User: A proline sits in a loop of my target, beside a stretch rich in acidic residues. The protein is a putative ATP-dependent zinc protease domain-containing protein from Desulfuromonadia, possibly just one domain of it.

The target sequence is: MKKNKNSLLVDVGWCEWVSFPALKIPAIEAEIINEARQSILYIFDYSTFKEGEDLMISFGVHPIQKTDEVEVYSVVPVTTRRLLNIPDGGREWCYVIETEMRIGSMKKNIELTLVKHDSTLFRLQLAPKTIKSLVRLNPQKSYLTGQILNNYIPSIACNEV

The starting 63-residue minibinder is: QKKKKPYIFMFRDFDKDIDDDEVLSQMIFFFELFLKFVDVDEKTEKKINEKIKKLKKKKKKNQ

Predicted starting complex, target first:
Amino acid sequence: MKKNKNSLLVDVGWCEWVSFPALKIPAIEAEIINEARQSILYIFDYSTFKEGEDLMISFGVHPIQKTDEVEVYSVVPVTTRRLLNIPDGGREWCYVIETEMRIGSMKKNIELTLVKHDSTLFRLQLAPKTIKSLVRLNPQKSYLTGQILNNYIPSIACNEV
Amino acid sequence: QKKKKPYIFMFRDFDKDIDDDEVLSQMIFFFELFLKFVDVDEKTEKKINEKIKKLKKKKKKNQ
């Protein structure tokens, strides 16, 4: 019996550790939000510049929850801009990037909308459509792909040859 | 010229009173992963290793 399709999905809880190798973020916690339309990376600062004809964005992330002691700045090309509704009744243009995300044993190029905000607990919020082809969500669980306890994250160490 | 890898990794050098053992463990683990997966210059590597030592000592004192 050939049942490999279901074995390709990664079981995840409502929050998980992920990595963004191209952003030099080896570990960051994600909240998976069923109601979200876009996946959002909350950043604390950014600037843009041209490199040749390419629009580039330099942005800073606090990758560890509950502390701002660590800052990672990345520079990547801007893919597009997206108009987002803000809670106070306006709309703001936000830059969008594409980058590889790794979660569990899976990896996928995803879009991230970069939103400047300093006070989020989870800096990364994943929309279901970003991950729907990769994961099976269990909202009653958390950290099914691995825990940081004992200084180990299986999703990073689980590199099949 | 195509090998521009502009990134900045910043962390505070001075001690803050971080009492939460989980935060200390996450910081230590993050820095160890960073050294493993991100190419850094020798000065940054030294700073990160020094910070790891300080965090481990603080974690041991809190036990």
């Amino acid at each position: 019996m050939k049942k490999n399709k279901n074995s390709l999905l990664v079981d995840v809880g409502w929050c998980e550790w992920v990595s963004f190798p191209a952003l030099k973020i080896p570990a960051i916690e994600a909240e998976i939000i069923n109601e979200a339309r876009q996946s959002i990376l909350y950043i604390f600062d950014y600037s843009t510049f041209k490199e040749g004809e390419d629009l580039m964005i330099s942005f800073g992330v606090h990758p560890i929850q509950k502390t701002d002691e660590v800052e990672v700045y990345s520079v990547v090309p801007v893919t597009t801009r997206r108009l987002l509704n803000i809670p106070d009744g306006g709309r703001e243009w936000c830059y969008v990037i594409e980058t590889e995300m790794r979660i569990g044993s899976m990896k996928k190029n995803i879009e991230l909308t970069l939103v400047k905000h300093d006070s989020t607990l989870f800096r990364l919020q994943l929309a279901p459509k970003t991950i729907k082809s990769l994961v099976r969500l269990n909202p009653q669980k958390s950290y099914l792909t691995g825990q940081i306890l004992n200084n180990y994250i299986p999703s990073i160490a689980c590199n099949e040859v | 010229q195509k090998k521009k890898k502009p990134y900045i990794f910043m962390f505070r050098d001075f001690d803050k009173d971080i009492d939460d053992d989980e935060v200390l463990s996450q910081m230590i683990f993050f820095f160890e992963l960073f050294l493993k997966f991100v190419d850094v210059d020798e000065k940054t590597e030294k700073k990160i290793n020094e910070k790891i030592k300080k965090l481990k000592k603080k974690k041991k004192k809190n036990q």

How do they fit together?

Model: All structures and binding effects here come from prediction, not from laboratory measurement. That proline, the target's Pro26, meets Phe30, Leu33 and Phe34 of the binder's first helix. A binder loop runs alongside target residues 68 to 73, making backbone hydrogen bonds and touching Val70 and Val72.

User: Does Arg12Lys disrupt the binder's association with the target?

Model: No, predicted association is essentially unaffected. In the binder's loop, lysine keeps arginine's salt bridge to the target's Asp68 and its backbone hydrogen bond to Glu69, and also rests against both. Either positive side chain seems to serve. The starting sequence remains the working design.

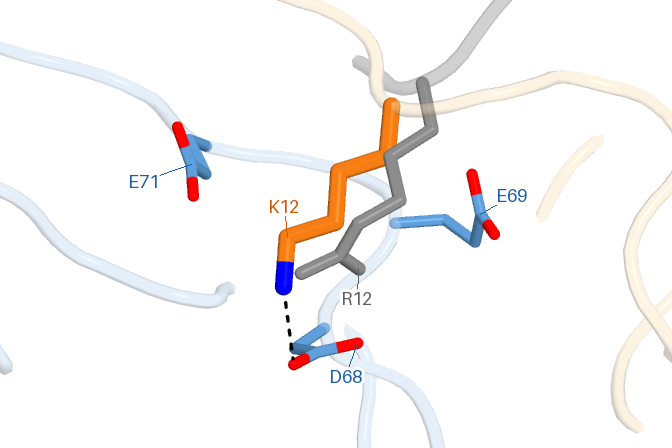
Arg12Lys near Asp68, Glu69 and Glu71, with the old side chain gray, the new one orange and target residues blue. Throughout, dashed lines are the polar contacts of just the one model drawn; only those that persist from model to model count as bonds in the text.

User: Is the Lys16Arg mutant predicted to bind more strongly?

Model: No, it appears comparable and is not kept. This loop position trades contact with the target's Glu69 for a salt bridge to Asp68. Meanwhile, binder Tyr7 loses the target's Lys24 and binder Ile8 loses its Tyr73, which may offset the new pairing.

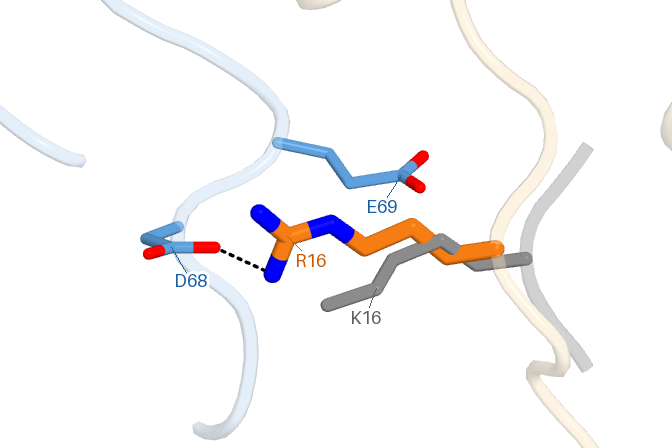
Lys16Arg with the target's Asp68 and Glu69.

User: Should Met10Leu be considered a downgrade from the working design?

Model: No, it is predicted to be a lateral move, so methionine stays. Both residues bond to the target's Glu71 through the backbone, which needs no particular side chain. Binder Tyr7's contact with Lys24 and Ile8's hydrogen bond to Tyr73 disappear without evident cost.

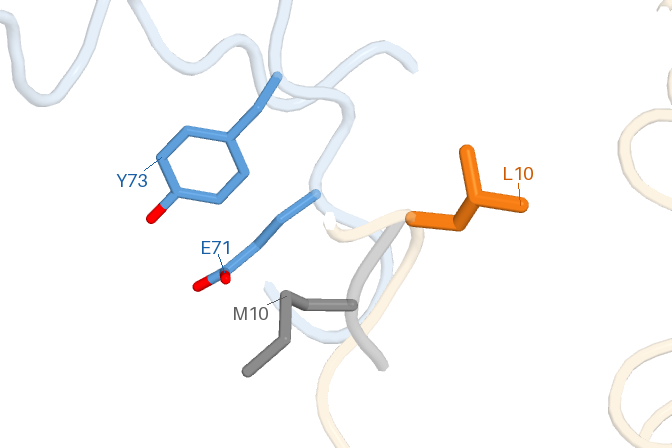
Met10Leu with the target's Glu71 and Tyr73.

User: Does Phe9Tyr/Lys16Arg/Leu33Ser show enhanced affinity?

Model: No, predicted affinity is diminished, and the mutant is dropped. Beforehand, Phe9 touches the target's Val70 and Val72, Lys16 its Glu69, and Leu33 its Pro26. The mutant cannot be placed reliably, so its contacts are unknown. Lys16Arg is neutral alone, which casts suspicion on the hydroxyls introduced at two nonpolar contacts, without singling out either.

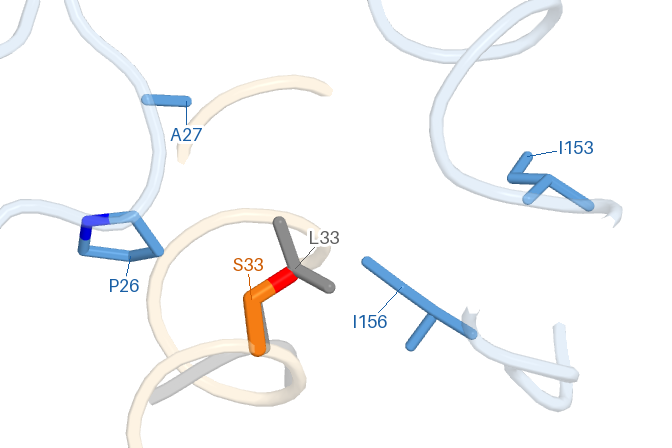
Leu33Ser with the target's Pro26, Ala27, Ile153 and Ile156.

User: Does Met10Tyr impair binding?

Model: No, modelled binding is left intact, though the contacts rearrange. Tyrosine lies against the target's Tyr73 and gives up the backbone bond to Glu71. Binder Ile8 moves from Tyr73 to Val75, Phe9 exchanges Val70 for Lys24, and Asp13 nears the like-charged Glu69. Gains and losses apparently cancel, and the working design stands.

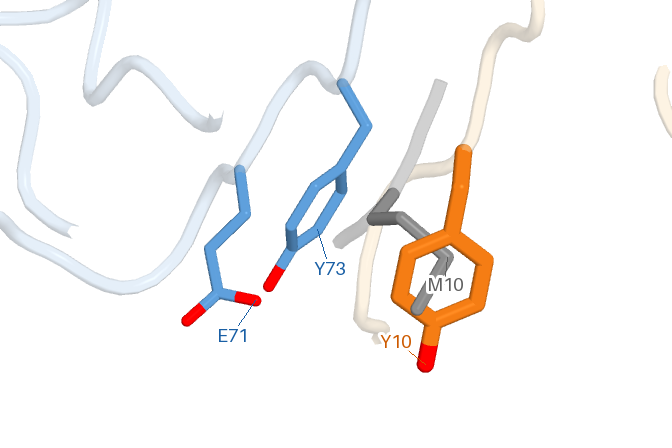
Met10Tyr near the target's Glu71 and Tyr73, with the old binder laid onto the new pose.

User: Relative to the working design, is Phe9Ile a tighter or a looser binder?

Model: Far tighter, by prediction, and it becomes the working design. Isoleucine touches the same target valines as phenylalanine, Val70 and Val72, but binder Phe30 now reaches Val72 too. The smaller, branched side chain plausibly lets loop and helix close together around this hydrophobic patch. Binder Ile8 also replaces Tyr7 against the target's Lys24. The gain comes even though Ile8 no longer leans on Tyr73, Arg12 loses its backbone-to-backbone bond with Glu69, and Asp15 approaches that same acid.

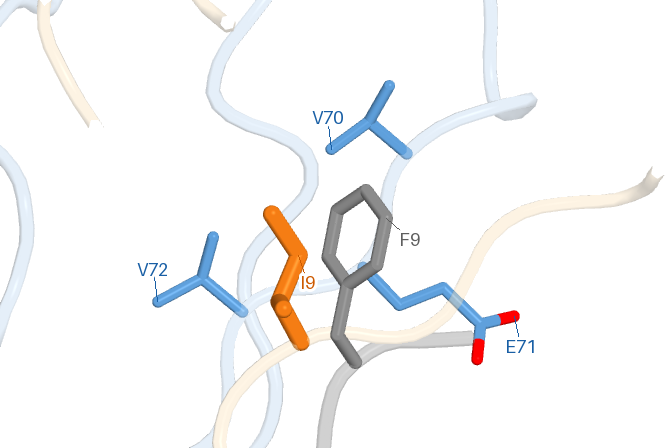
Phe9Ile with the target's Val70, Glu71 and Val72.

User: Does Lys5Asn disrupt association?

Model: No, computed association is about the same. Lysine, in the binder's opening loop, has no lasting contact, while asparagine reaches the target's Tyr73. That peripheral touch seems to add little, and the change is left out.

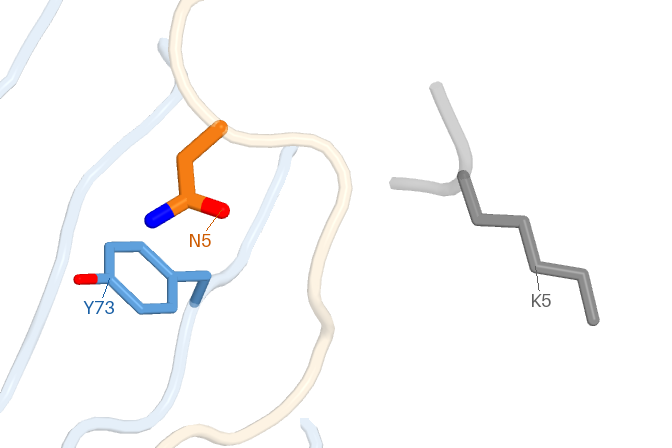
Lys5Asn near the target's Tyr73, with the old binder laid onto the new pose.

User: Is Phe11Tyr/Phe29Leu/Leu33Val predicted to bind more strongly?

Model: No, it appears to bind far more weakly and is discarded. Phe11 grazes the target's Glu69 and Val70, and tyrosine grazes only Glu69. In the helix, Phe29 brushes Ala27, Leu149, Asn151 and Tyr152, whereas leucine settles against Asn151 and Ile153. Val33 still meets Pro26. Smaller helix side chains may cover the target less well, but these contacts do not account for so large a loss.

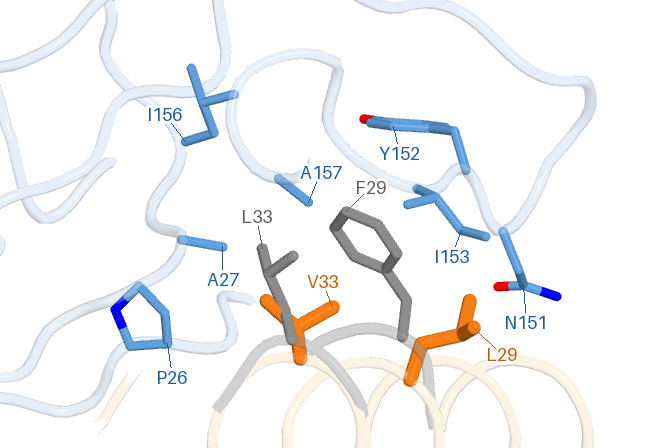
Phe29Leu/Leu33Val with target residues including Pro26, Asn151, Tyr152 and Ile153.

User: Would Tyr7Trp/Ile9Tyr/Phe30Val count as a downgrade?

Model: Yes, a large predicted downgrade, so it is not adopted. In the working design, Tyr7 meets the target's Tyr73, Ile9 its two valines, and Phe30 spans Pro26, Pro63, Ile64, Val70 and Val72. No trustworthy arrangement emerges for the mutant. Enlarging residue 9 while shrinking residue 30 could spoil their shared hydrophobic fit, though no change is isolated.

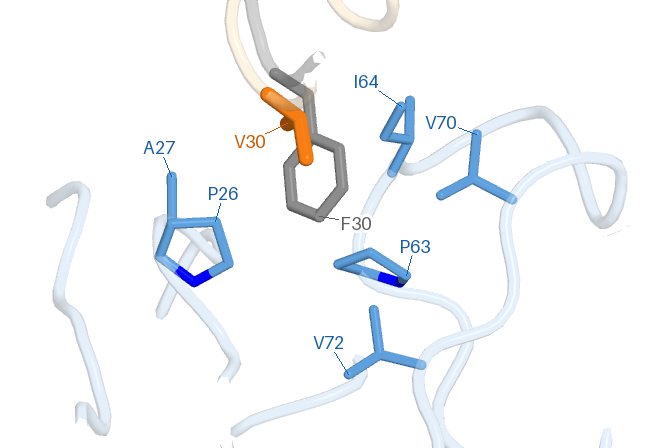
Phe30Val with target residues including Pro26, Pro63, Ile64, Val70 and Val72.

User: Does Phe34Leu enhance affinity?

Model: No, predicted affinity is greatly diminished, so phenylalanine stays. Leucine still touches the target's Pro26, but the binder shifts: Ile9 loses Val70 and Val72, and Ile8 loses Lys24. New contacts from binder Pro6 to Val75 and Phe37 to Cys158, plus Arg12's restored backbone bond to Glu69, do not compensate. Aromatic rings stack well against proline, and this one probably helps position the whole binder.

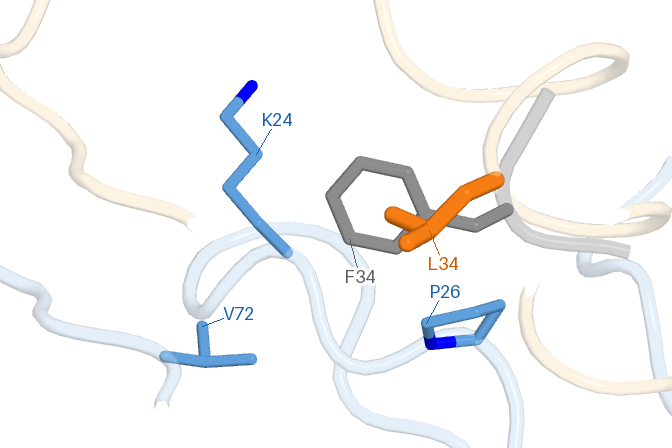
Phe34Leu with the target's Lys24, Pro26 and Val72.

User: Does Ile8Thr/Ile9Leu/Lys56Leu impair binding?

Model: Yes, modelled binding is impaired, and the mutant is set aside. Thr8 preserves the contact with the target's Lys24 and the backbone bond to Tyr73. Residue 56, in the binder's second helix, stays off the target either way. Leu9, however, only skims Val70, Glu71 and Val72, where isoleucine sits firmly on the valines. Its different branching is a plausible cause, though it is not tested alone.

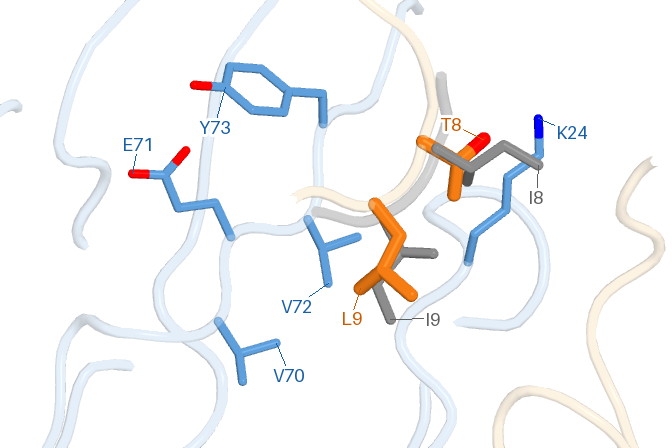
Ile8Thr/Ile9Leu with the target's Lys24, Val70, Glu71, Val72 and Tyr73.

User: Is Phe11Tyr by itself tighter or looser?

Model: Looser, according to the prediction, and it is not kept. Both rings make only glancing contact with the target's Glu69 and Val70. Binder Lys5 approaches the like-charged Lys24, while Asp15 leaves Glu69, so the contacts offer no clear explanation. The added hydroxyl may also contribute to the loss with Phe11Tyr/Phe29Leu/Leu33Val.

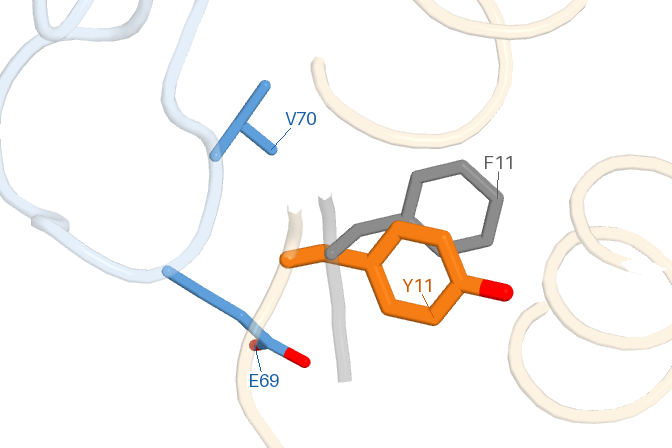
Phe11Tyr with the target's Glu69 and Val70.

User: Does Phe11Arg/Phe30Leu/Leu33Met disrupt association?

Model: Yes, predicted association is severely disrupted, and the working design stands. Arg11 gains a salt bridge to the target's Glu71 and a backbone bond to Glu69, and Met33 keeps Pro26. But Leu30 retains only Pro26, Pro63 and Ile64, missing both valines. The binder shifts, with its N-terminal residues finding new contacts as Ile8 loses Lys24 and Tyr73 and Ile9 loses Val70. Whichever change drives this, the new charge pair apparently cannot replace the hydrophobic fit.

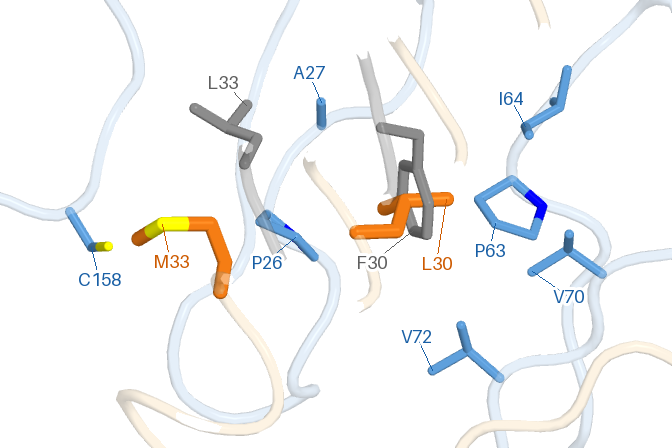
Phe30Leu/Leu33Met with target residues including Pro26, Pro63, Ile64, Val70 and Val72.

User: Is Lys56Ile predicted to bind more strongly?

Model: No, it appears comparable, and lysine stays. Neither side chain makes sustained contact from the second helix, so the added hydrophobic surface seems to have no partner. Binder Asp15 moves away from the target's Glu69 without noticeable benefit.

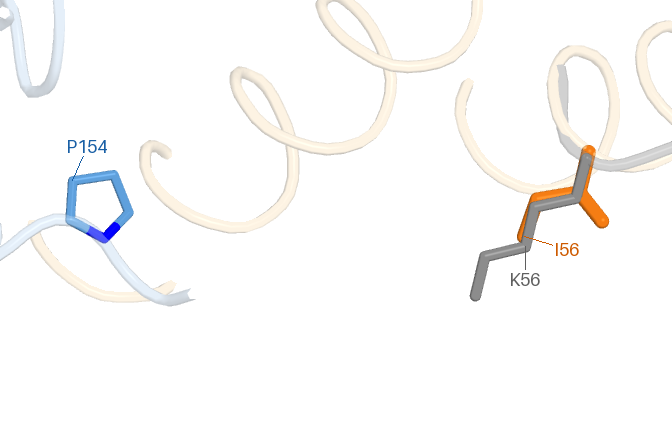
Lys56Ile with the target's Pro154.

User: Should Asp15Ala/Met27Phe/Phe29Trp be considered a downgrade?

Model: Yes, a large one in the predictions, and it is dropped. Ala15 removes a like-charge encounter with the target's Glu69. Phe27 adds Thr67 to methionine's contacts with Ile64 and Glu69, and Trp29 presses against Trp17, Ala27, Leu149 and Pro154 where phenylalanine touches the target only lightly. Yet the binder moves, and Phe30 loses Val72 as Phe37 reaches Pro26. The bulkier rings may push the helix out of place, though the blame cannot be divided.

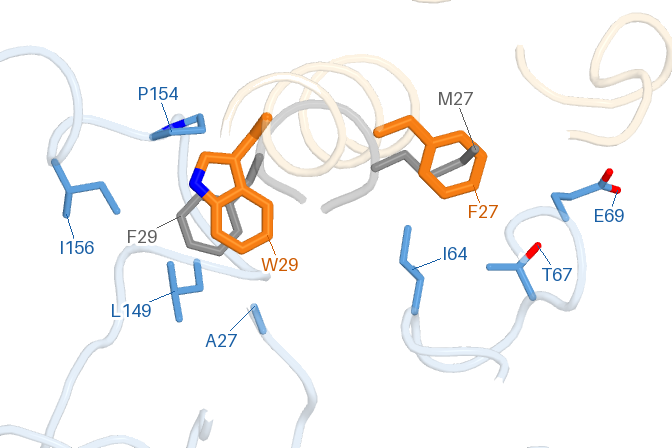
Met27Phe/Phe29Trp with target residues including Ala27, Ile64, Thr67, Glu69, Leu149 and Pro154.

User: Does Tyr7Lys/Phe14Thr/Asp19Tyr show enhanced affinity?

Model: Yes, predicted affinity is enhanced, and this becomes the working design, with Ile9 retained. Lys7 keeps the contact with the target's Tyr73, and residue 14 stays clear of the target. Asp19 has no stable partner, whereas Tyr19 lies against Thr67 and hydrogen-bonds to Thr67 and Glu69. Binder Asp15 also leaves Glu69. Replacing a negative charge with a hydrogen-bond donor should suit this acidic loop, but credit belongs to the changes as a set.

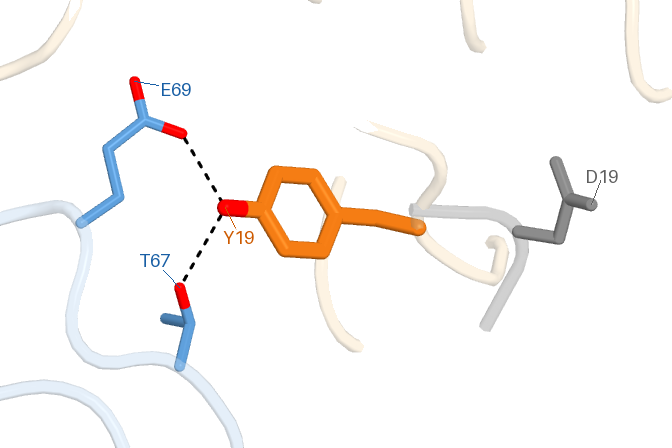
Asp19Tyr with the target's Thr67 and Glu69.

User: Does Arg12Lys/Gln26Lys/Phe29Ile impair binding?

Model: No, computed binding stays about level, and the mutant is not carried forward. Lys12 still touches the target's Glu69 but loses arginine's hydrogen bond and salt bridges in that acidic loop. Binder Lys26 rests against the target's Trp17 and forms a salt bridge with its Glu29, both of which glutamine only brushes. Ile29 trades Tyr152 and Ile153 for Ile148 and Asn151. Binder Phe34 and Phe37 gain contacts, while Glu22 loses its salt bridge to the target's Lys66. The exchanges seem to balance.

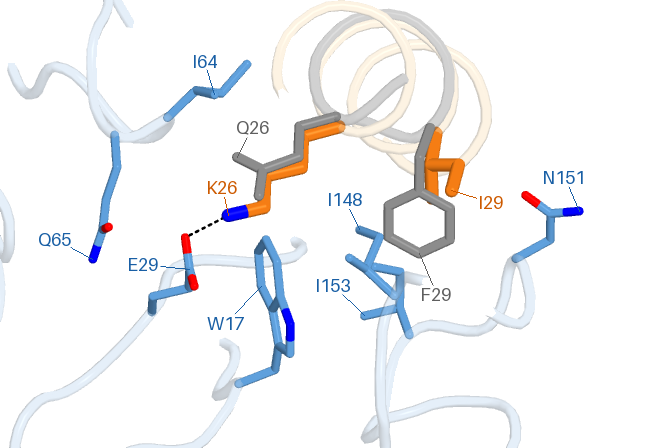
Gln26Lys/Phe29Ile with target residues including Trp17, Glu29, Ile148, Asn151 and Ile153.

User: Is Met10Lys tighter or looser than the working design?

Model: Neither; predicted affinity roughly matches, so methionine stays. Lysine keeps the backbone bond and contact with the target's Glu71 but forms no salt bridge and loses Tyr73. Binder Arg12 also loses its salt bridge to Glu69. As with leucine and tyrosine, the side chain here seems to matter little.

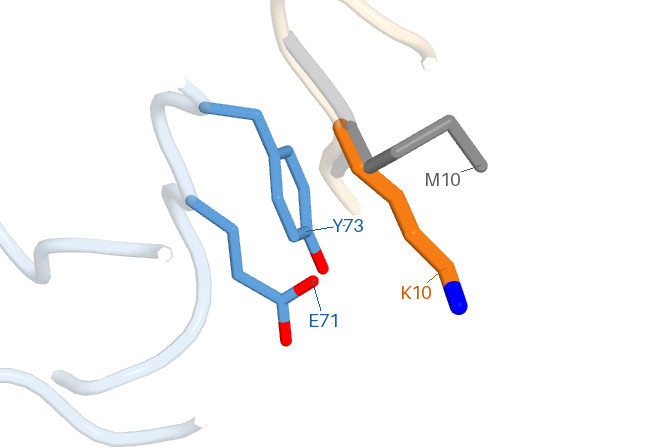
Met10Lys with the target's Glu71 and Tyr73.

User: Which design is best overall?

Model: The one carrying Tyr7Lys/Phe9Ile/Phe14Thr/Asp19Tyr. It is predicted to bind far better than the start, with a confidently modelled interface.

Its sequence is: QKKKKPKIIMFRDTDKDIYDDEVLSQMIFFFELFLKFVDVDEKTEKKINEKIKKLKKKKKKNQ

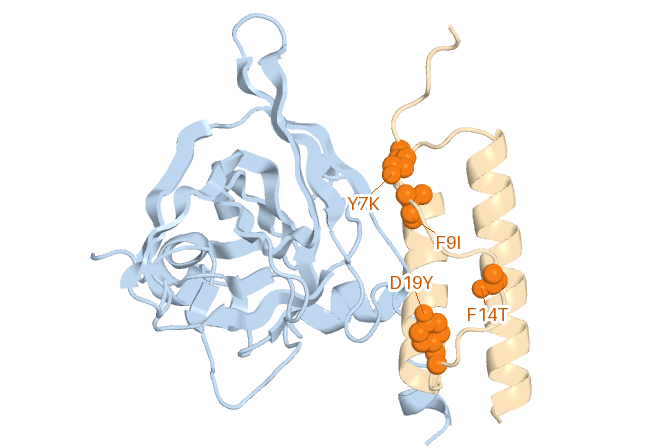
The whole final complex, with the target pale blue, the binder pale orange and side chains that differ from the start as orange spheres.

User: What does this target want from a binder?

Model: The predictions favor a close hydrophobic fit over the target's Pro26, Val70 and Val72. The clearest evidence supports a compact, branched isoleucine at binder position 9 and a phenylalanine at 34 against the proline. Phe30 links the proline and the valines and looks worth preserving, although it is only replaced alongside other changes.

Around this core, the favored design has backbone hydrogen bonds from binder residues 8 and 10 to the target's Tyr73 and Glu71. It meets the acidic loop around Asp68 and Glu69 with a positive side chain at 12 and a hydrogen-bonding tyrosine at 19. Binder positions 5, 10, 16 and 56 tolerate the single changes tried.

The predictions argue against leucine at 34 and tyrosine at 11. Less certainly, they disfavor tyrosine or leucine at 9, smaller side chains at 30 or 33, and extra bulk at 27 and 29 together. Above all, they disfavor gaining contacts at the edge while pulling Ile9 or Phe30 off the target's valines.